Scientist: The target is the sulfurtransferase complex subunit TusB from a Thorarchaeota archaeon: MKVVLVKVLIWISDECKSLFEVVDGIKKSGNEVGLLLVQDGVFQADKGNPCSKGVMKLGVPVYAARPHVQERGLEGRLTPGVSLVDFGDMVDLAMDKYEMIVSL

The starting binder is a nanobody, numbered sequentially rather than by an antibody scheme: QVQLVESGGGLVQPGGSLRLSCAASRSISSFDNVGWYRQAPGKERESVASHSKYGGTNYADSVKGRFTISRDNAKNTVYLQMNSLKPEDTAVYYCTTVSLREGSRSWGQGTQVTVSS

This is the structural model for those sequences.
Amino acid sequence: MKVVLVKVLIWISDECKSLFEVVDGIKKSGNEVGLLLVQDGVFQADKGNPCSKGVMKLGVPVYAARPHVQERGLEGRLTPGVSLVDFGDMVDLAMDKYEMIVSL
Amino acid sequence: QVQLVESGGGLVQPGGSLRLSCAASRSISSFDNVGWYRQAPGKERESVASHSKYGGTNYADSVKGRFTISRDNAKNTVYLQMNSLKPEDTAVYYCTTVSLREGSRSWGQGTQVTVSS
Repeated sequence: MKVVLVKVLIWISDECKSLFEVVDGIKKSGNEVGLLLVQDGVFQADKGNPCSKGVMKLGVPVYAARPHVQERGLEGRLTPGVSLVDFGDMVDLAMDKYEMIVSL
Repeated sequence: QVQLVESGGGLVQPGGSLRLSCAASRSISSFDNVGWYRQAPGKERESVASHSKYGGTNYADSVKGRFTISRDNAKNTVYLQMNSLKPEDTAVYYCTTVSLREGSRSWGQGTQVTVSS
């Protein structure tokens, strides 16, 4: 049986950031983790970006802010499995689905 | 860093009313969501009322028609008007906010509400 201590939403604004150790550490402490890509962080969901393979291999839900994806022209380039969310959805994630925000 | 300080809790008889206040250390107009949660002894924390810039105002079914969330931007204060209080409403009430721009969620320290004869 798995004990989940905290549901953590990681807020990512950098386009190529090594996340494995942070995410793995949080998961091994018994916490749930989700990733929310915002601003330049949405480039980590660009299937043409070498960093995007690392993000999807983390094995956690990955969300990307639709307005920021649109601003950057990435709508047709997203890695499969990434969930696009509007600002209202982001509030719902931060308020309801997750309990804690960690900004990186 | 935003600091949230709740006040207005206390002991009240069934059927009574209380108004909770949540004073914020900066402008509340910058928050994408403000809300109230509560936690009764031995129970999980639950959402009571919230106001989102994107989804409007929402209430838990158990408080609809009795509680009203509001705000006063000039005073940087969020309110929870609680009417027709029941013993089931006994809990610690927490104010909470979300800022999408900052990627942050903040909580107050909580204020006790006790509804008892």

Where do they meet?

Colleague: Mainly along the target's helical stretch from F87 to D96, with its strand residues W11, I101 and S103 alongside. The structures and every effect on binding come from computation, not from experiment.

Scientist: For the first round, can I order S52Q in the binder without worrying about losing binding?

Colleague: No, predicted binding drops sharply. S52, in CDR2, only grazes target V91, and the glutamine variant has no reliable placement. The longer side chain may lack room. The starting design remains the incumbent, our best so far.

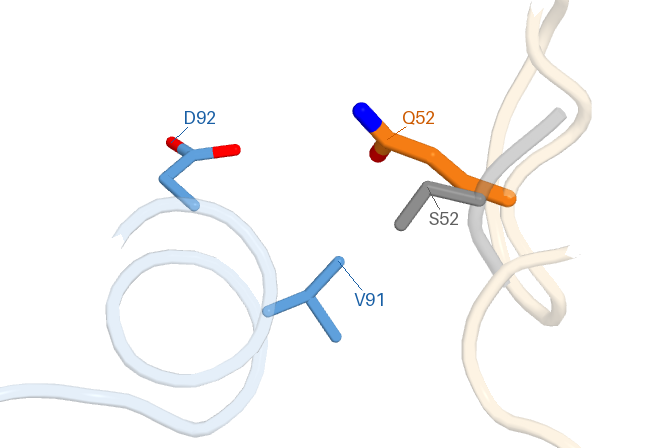
S52Q is overlaid on the earlier pose near target V91 and D92, with the old side chain gray, the new one orange and target residues blue. Dashes in these pictures mark polar contacts in a single prediction; the text follows the consensus of the predictions, so the two can differ.

Scientist: Does D32N strengthen or weaken the complex?

Colleague: It weakens the modelled complex greatly. D32, in CDR1, just brushes target V91. Asparagine keeps roughly its shape but removes the charge, and no convincing binding arrangement emerges. So faint a contact doesn't explain the loss.

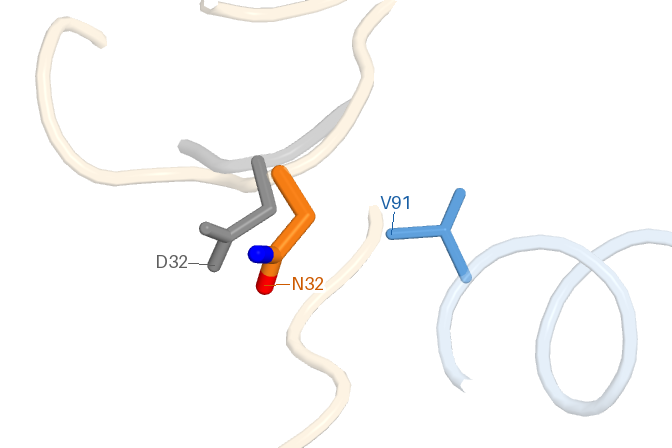
D32N is superimposed on the earlier pose beside target V91.

Scientist: Is N33P+Y54R expected to increase affinity?

Colleague: No, a decrease is expected. In CDR1, proline retains N33's packing against target V91 and M95. In CDR2, Y54 lies across target F87, G88 and V91, whereas arginine keeps only F87. Binder L100 also loses target F87 and V91, although binder S52 and R105 gain contacts. A ring probably covers this nonpolar patch better than a flexible, charged chain, but either substitution could be responsible.

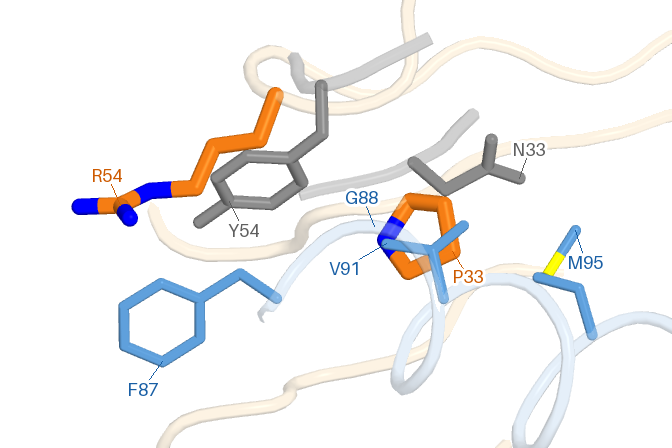
N33P+Y54R is shown with target F87, G88, V91 and M95.

Scientist: Does V98P bind less or more avidly than the incumbent?

Colleague: Far less avidly, by prediction. V98, in CDR3, rests against target A94 and M95, and with proline the binder's position becomes uncertain. Proline restricts the backbone and removes its amide hydrogen, which may distort the base of the loop.

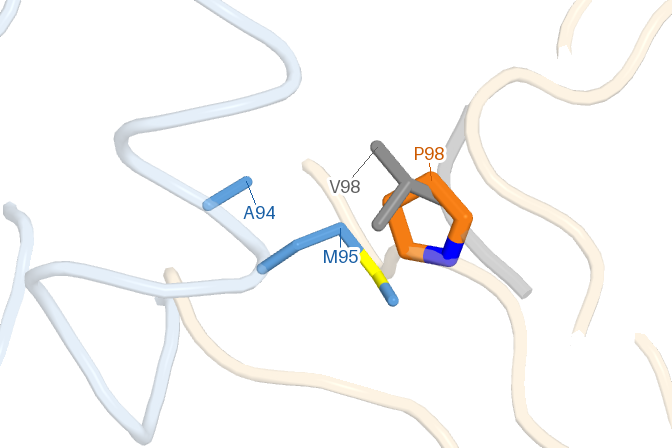
V98P is laid onto the earlier pose beside target A94 and M95.

Scientist: Can I order L100P+G103D without losing binding?

Colleague: No, binding likely falls steeply. In CDR3, L100 nestles among target W11, F87, M90 and V91, while G103 makes a backbone hydrogen bond to target S103. The variant cannot be placed reliably. Proline may sacrifice hydrophobic coverage, or aspartate may hinder a turn that glycine permits.

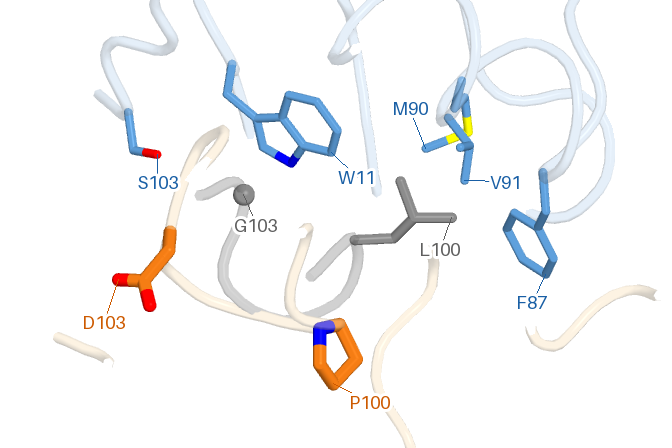
L100P+G103D is overlaid on the earlier pose with target W11, F87, M90, V91 and S103.

Scientist: Does N58K+V98I strengthen or weaken the complex?

Colleague: It strengthens the predicted complex, and both substitutions carry forward. N58, in CDR2, has no lasting contact, whereas lysine just reaches target D92, offering a complementary charge. I98 keeps valine's contacts with target A94 and M95, and its extra carbon may fill the space better. Neither can take the credit alone.

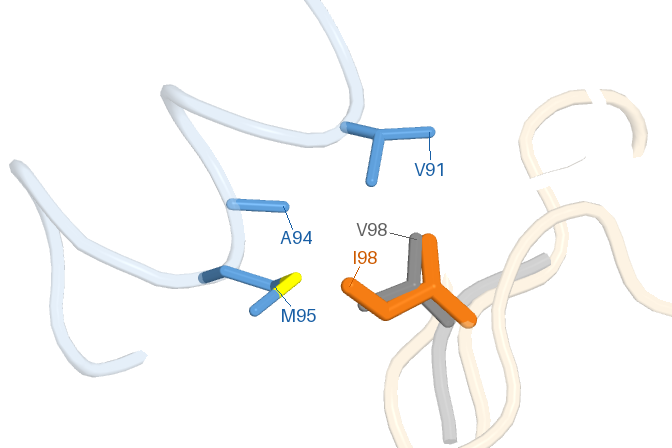
V98I is shown against target V91, A94 and M95.

Scientist: On this new incumbent, is S52Q expected to increase affinity?

Colleague: No, a large decrease is expected again. This time glutamine sits against target V91, which serine only skims. The added contact doesn't explain the loss, though crowding or burial of a polar amide might.

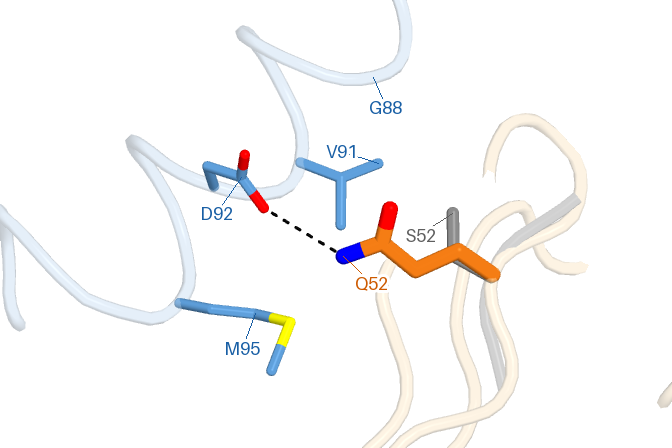
S52Q appears with target G88, V91, D92 and M95.

Scientist: Would Y54W+G103R bind less or more avidly than the incumbent?

Colleague: Much less avidly, the prediction says. Binder Y54 covers target F87, G88 and V91, and binder G103 bonds to target S103, but the variant has no trustworthy arrangement to compare. Both replacements add bulk, so either may fit poorly.

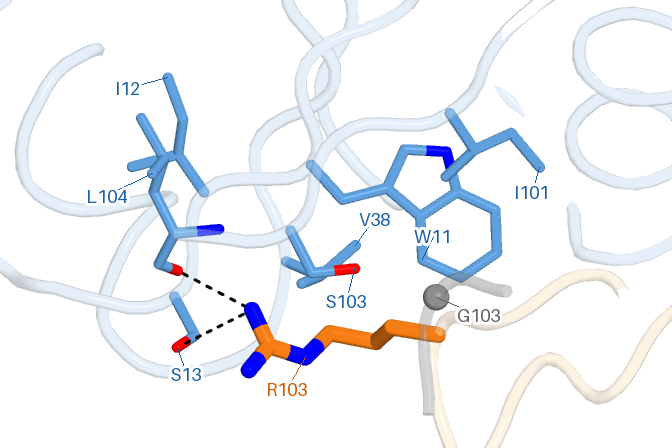
G103R is shown among target residues including W11, V38, I101 and S103.

Scientist: Is I98V+L100I safe to order if I want to keep binding?

Colleague: No, binding likely drops a long way. The restored valine still meets target A94 and M95. At binder position 100, isoleucine keeps packing against target W11, F87 and M90, but loses V91 and the backbone hydrogen bond that the incumbent's leucine makes to W11. Branching nearer the backbone may suit this patch poorly, though the reversion may also contribute.

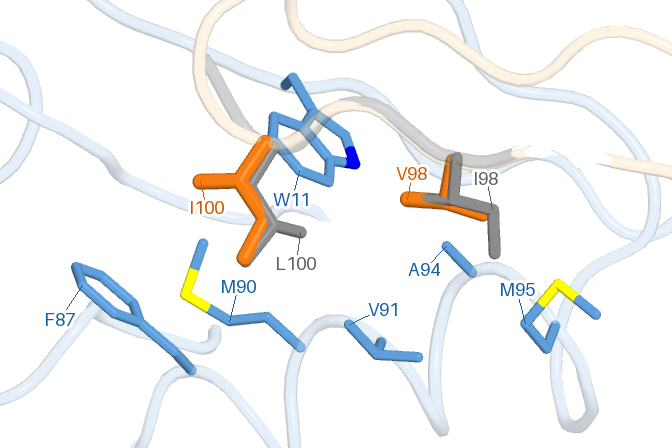
I98V+L100I is shown with target W11, F87, M90, V91, A94 and M95.

Scientist: Does Y54W+E102T make the complex stronger or weaker?

Colleague: Weaker, as modelled. Tryptophan covers target F87, G88 and V91, as tyrosine does. In CDR3, E102 hardly reaches target S103, while threonine makes a backbone hydrogen bond to it. The binder also shifts: its S52 gains packing with target V91, and its T96 gains target M95 as its R105 loses that packing. The rearrangement may cost more than the new bond returns.

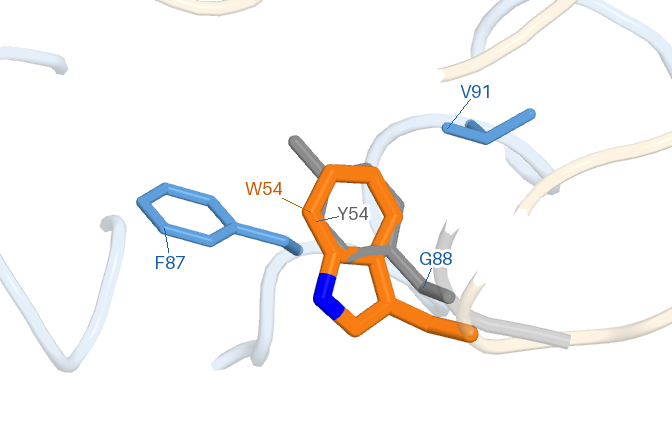
Y54W appears beside target F87, G88 and V91.

Scientist: Should I expect R105F to increase affinity?

Colleague: No, expect a large decrease. In the incumbent's CDR3, R105 hydrogen-bonds to the backbone of target A94 and lies against M95. With phenylalanine, no dependable complex emerges. Arginine probably satisfies exposed carbonyls near the helix end, which a phenyl ring cannot do.

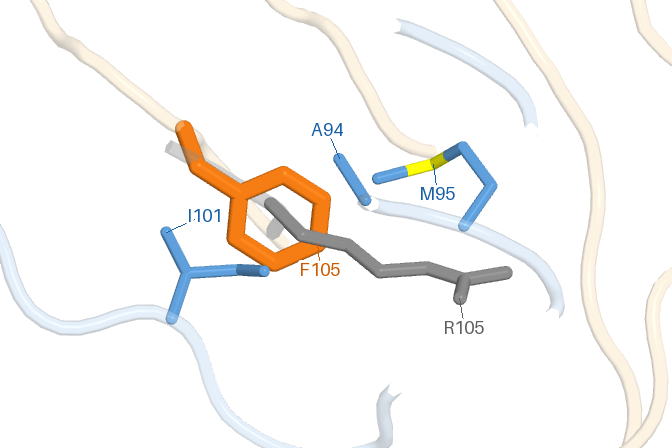
R105F is shown near target A94, M95 and I101.

Scientist: Can you tell me whether N33A binds less or more avidly than the incumbent?

Colleague: More avidly, by prediction, so it becomes the incumbent. Asparagine presses against target V91 and M95, while alanine only brushes them. Elsewhere, binder T96 gains packing with target M95, and binder R105 and W107 gain hydrogen bonds to the backbones of target Y98 and E99, respectively. Removing a polar group from a greasy surface may let the neighbours settle closer.

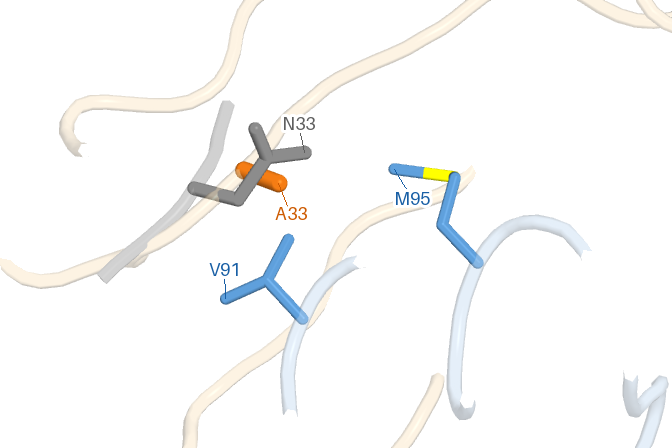
N33A appears beside target V91 and M95.

Scientist: Can I order S52D+L100F without risking binding?

Colleague: No, computed binding falls heavily. Aspartate leans on target V91 more than serine does, and phenylalanine keeps leucine's partners, target W11, F87, M90 and V91. Binder A33 and I98 gain packing, but binder Y54 loses target G88 and V91, and binder R105 loses its bond to target Y98. A charge against valine or an oversized ring could be the cause.

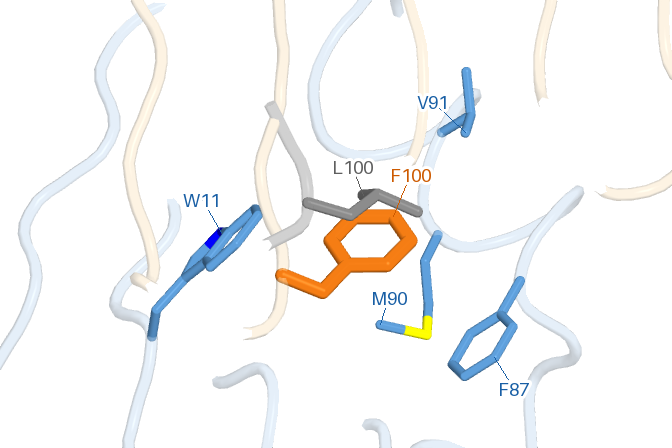
L100F is shown among target W11, F87, M90 and V91.

Scientist: Does G103W+R105N strengthen or weaken the complex?

Colleague: It is predicted to weaken it severely. Tryptophan keeps glycine's backbone bond to target S103 and adds packing with target W11, V38, Q39, H68 and M90. Asparagine retains only target I101, giving up arginine's packing with M95 and its bonds to the backbones of A94, M95 and Y98. Binder W107 also loses target E99. Those losses plausibly outweigh the new packing, though tryptophan may carry its own cost.

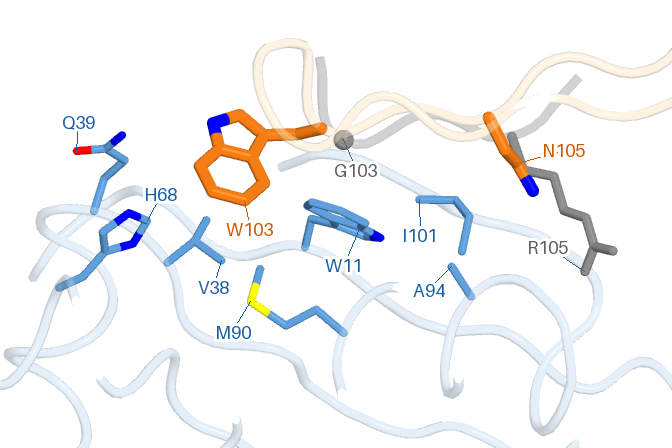
G103W+R105N is shown with target W11, V38, Q39, H68, M90, A94 and I101.

Scientist: Is A33W+G103Y expected to raise affinity?

Colleague: No, a steep fall is expected. Binder A33 lightly touches target V91 and M95, and binder G103 bonds to target S103. With aromatic rings at both positions there is no credible placement, perhaps because one or both lack room.

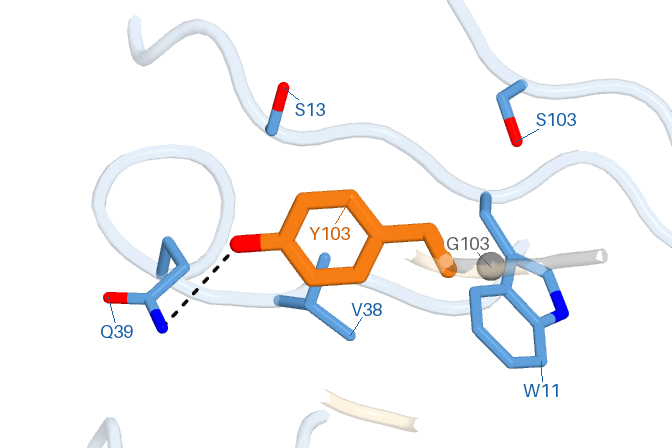
G103Y appears with target W11, S13, V38, Q39 and S103.

Scientist: Does V34A+L100Y bind less or more avidly than the incumbent?

Colleague: Far less avidly, as computed. V34, in CDR1, scarcely meets target M95, while binder L100 fits against target W11, F87, M90 and V91. The variant's position is unresolved. Alanine may weaken the nanobody's internal packing, or tyrosine's ring and hydroxyl may not suit the hydrophobic patch.

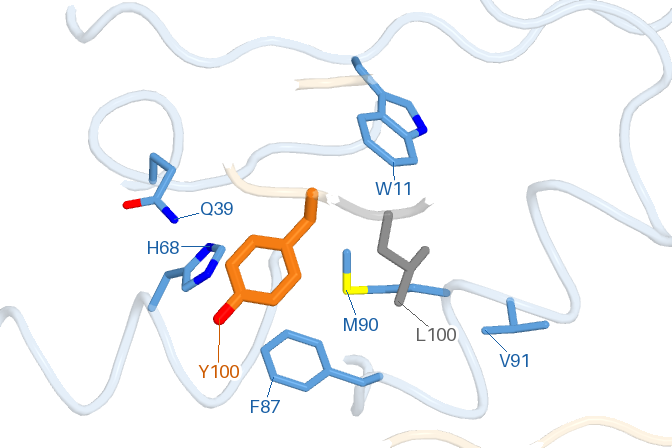
L100Y is shown with target W11, Q39, H68, F87, M90 and V91.

Scientist: Which design comes out best overall?

Colleague: N33A+N58K+V98I, which has a confidently modelled interface and is predicted to bind far better than the start: QVQLVESGGGLVQPGGSLRLSCAASRSISSFDAVGWYRQAPGKERESVASHSKYGGTKYADSVKGRFTISRDNAKNTVYLQMNSLKPEDTAVYYCTTISLREGSRSWGQGTQVTVSS

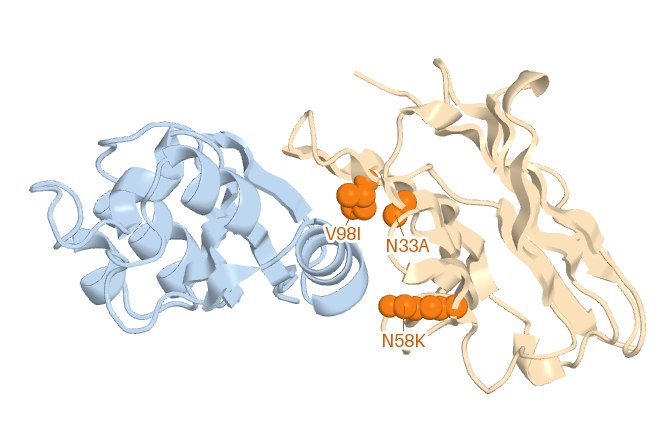
The whole final complex shows the target in pale blue and the binder in pale orange, with side chains that differ from the start as orange spheres.

Scientist: So what does this target want from a binder?

Colleague: The predictions favor closely fitted nonpolar packing along the helix. That means tyrosine at binder position 54 over target F87, G88 and V91, leucine at 100 against target W11, F87, M90 and V91, and an aliphatic side chain such as isoleucine at 98 against target A94 and M95. Binder T96 also meets that methionine.

Around this, they favor hydrogen bonds to the target's backbone: from binder R105 to A94, M95 and Y98, and from the framework's Y37 and W107 to M95 and E99, respectively. Binder G103 adds its backbone bond to target S103. A positive charge appears to suit binder position 58, where lysine forms salt bridges with target D92 and D96 in the final model.

They also favor small residues, alanine at binder position 33 and serine at 52, and keeping D32. They argue against proline at 98 and against giving up arginine at 105. Every variant replacing binder Y54, L100 or G103 fares worse too, though always with another substitution present, so those preferences are less certain. Extra bulk can add contacts here while predicted binding falls.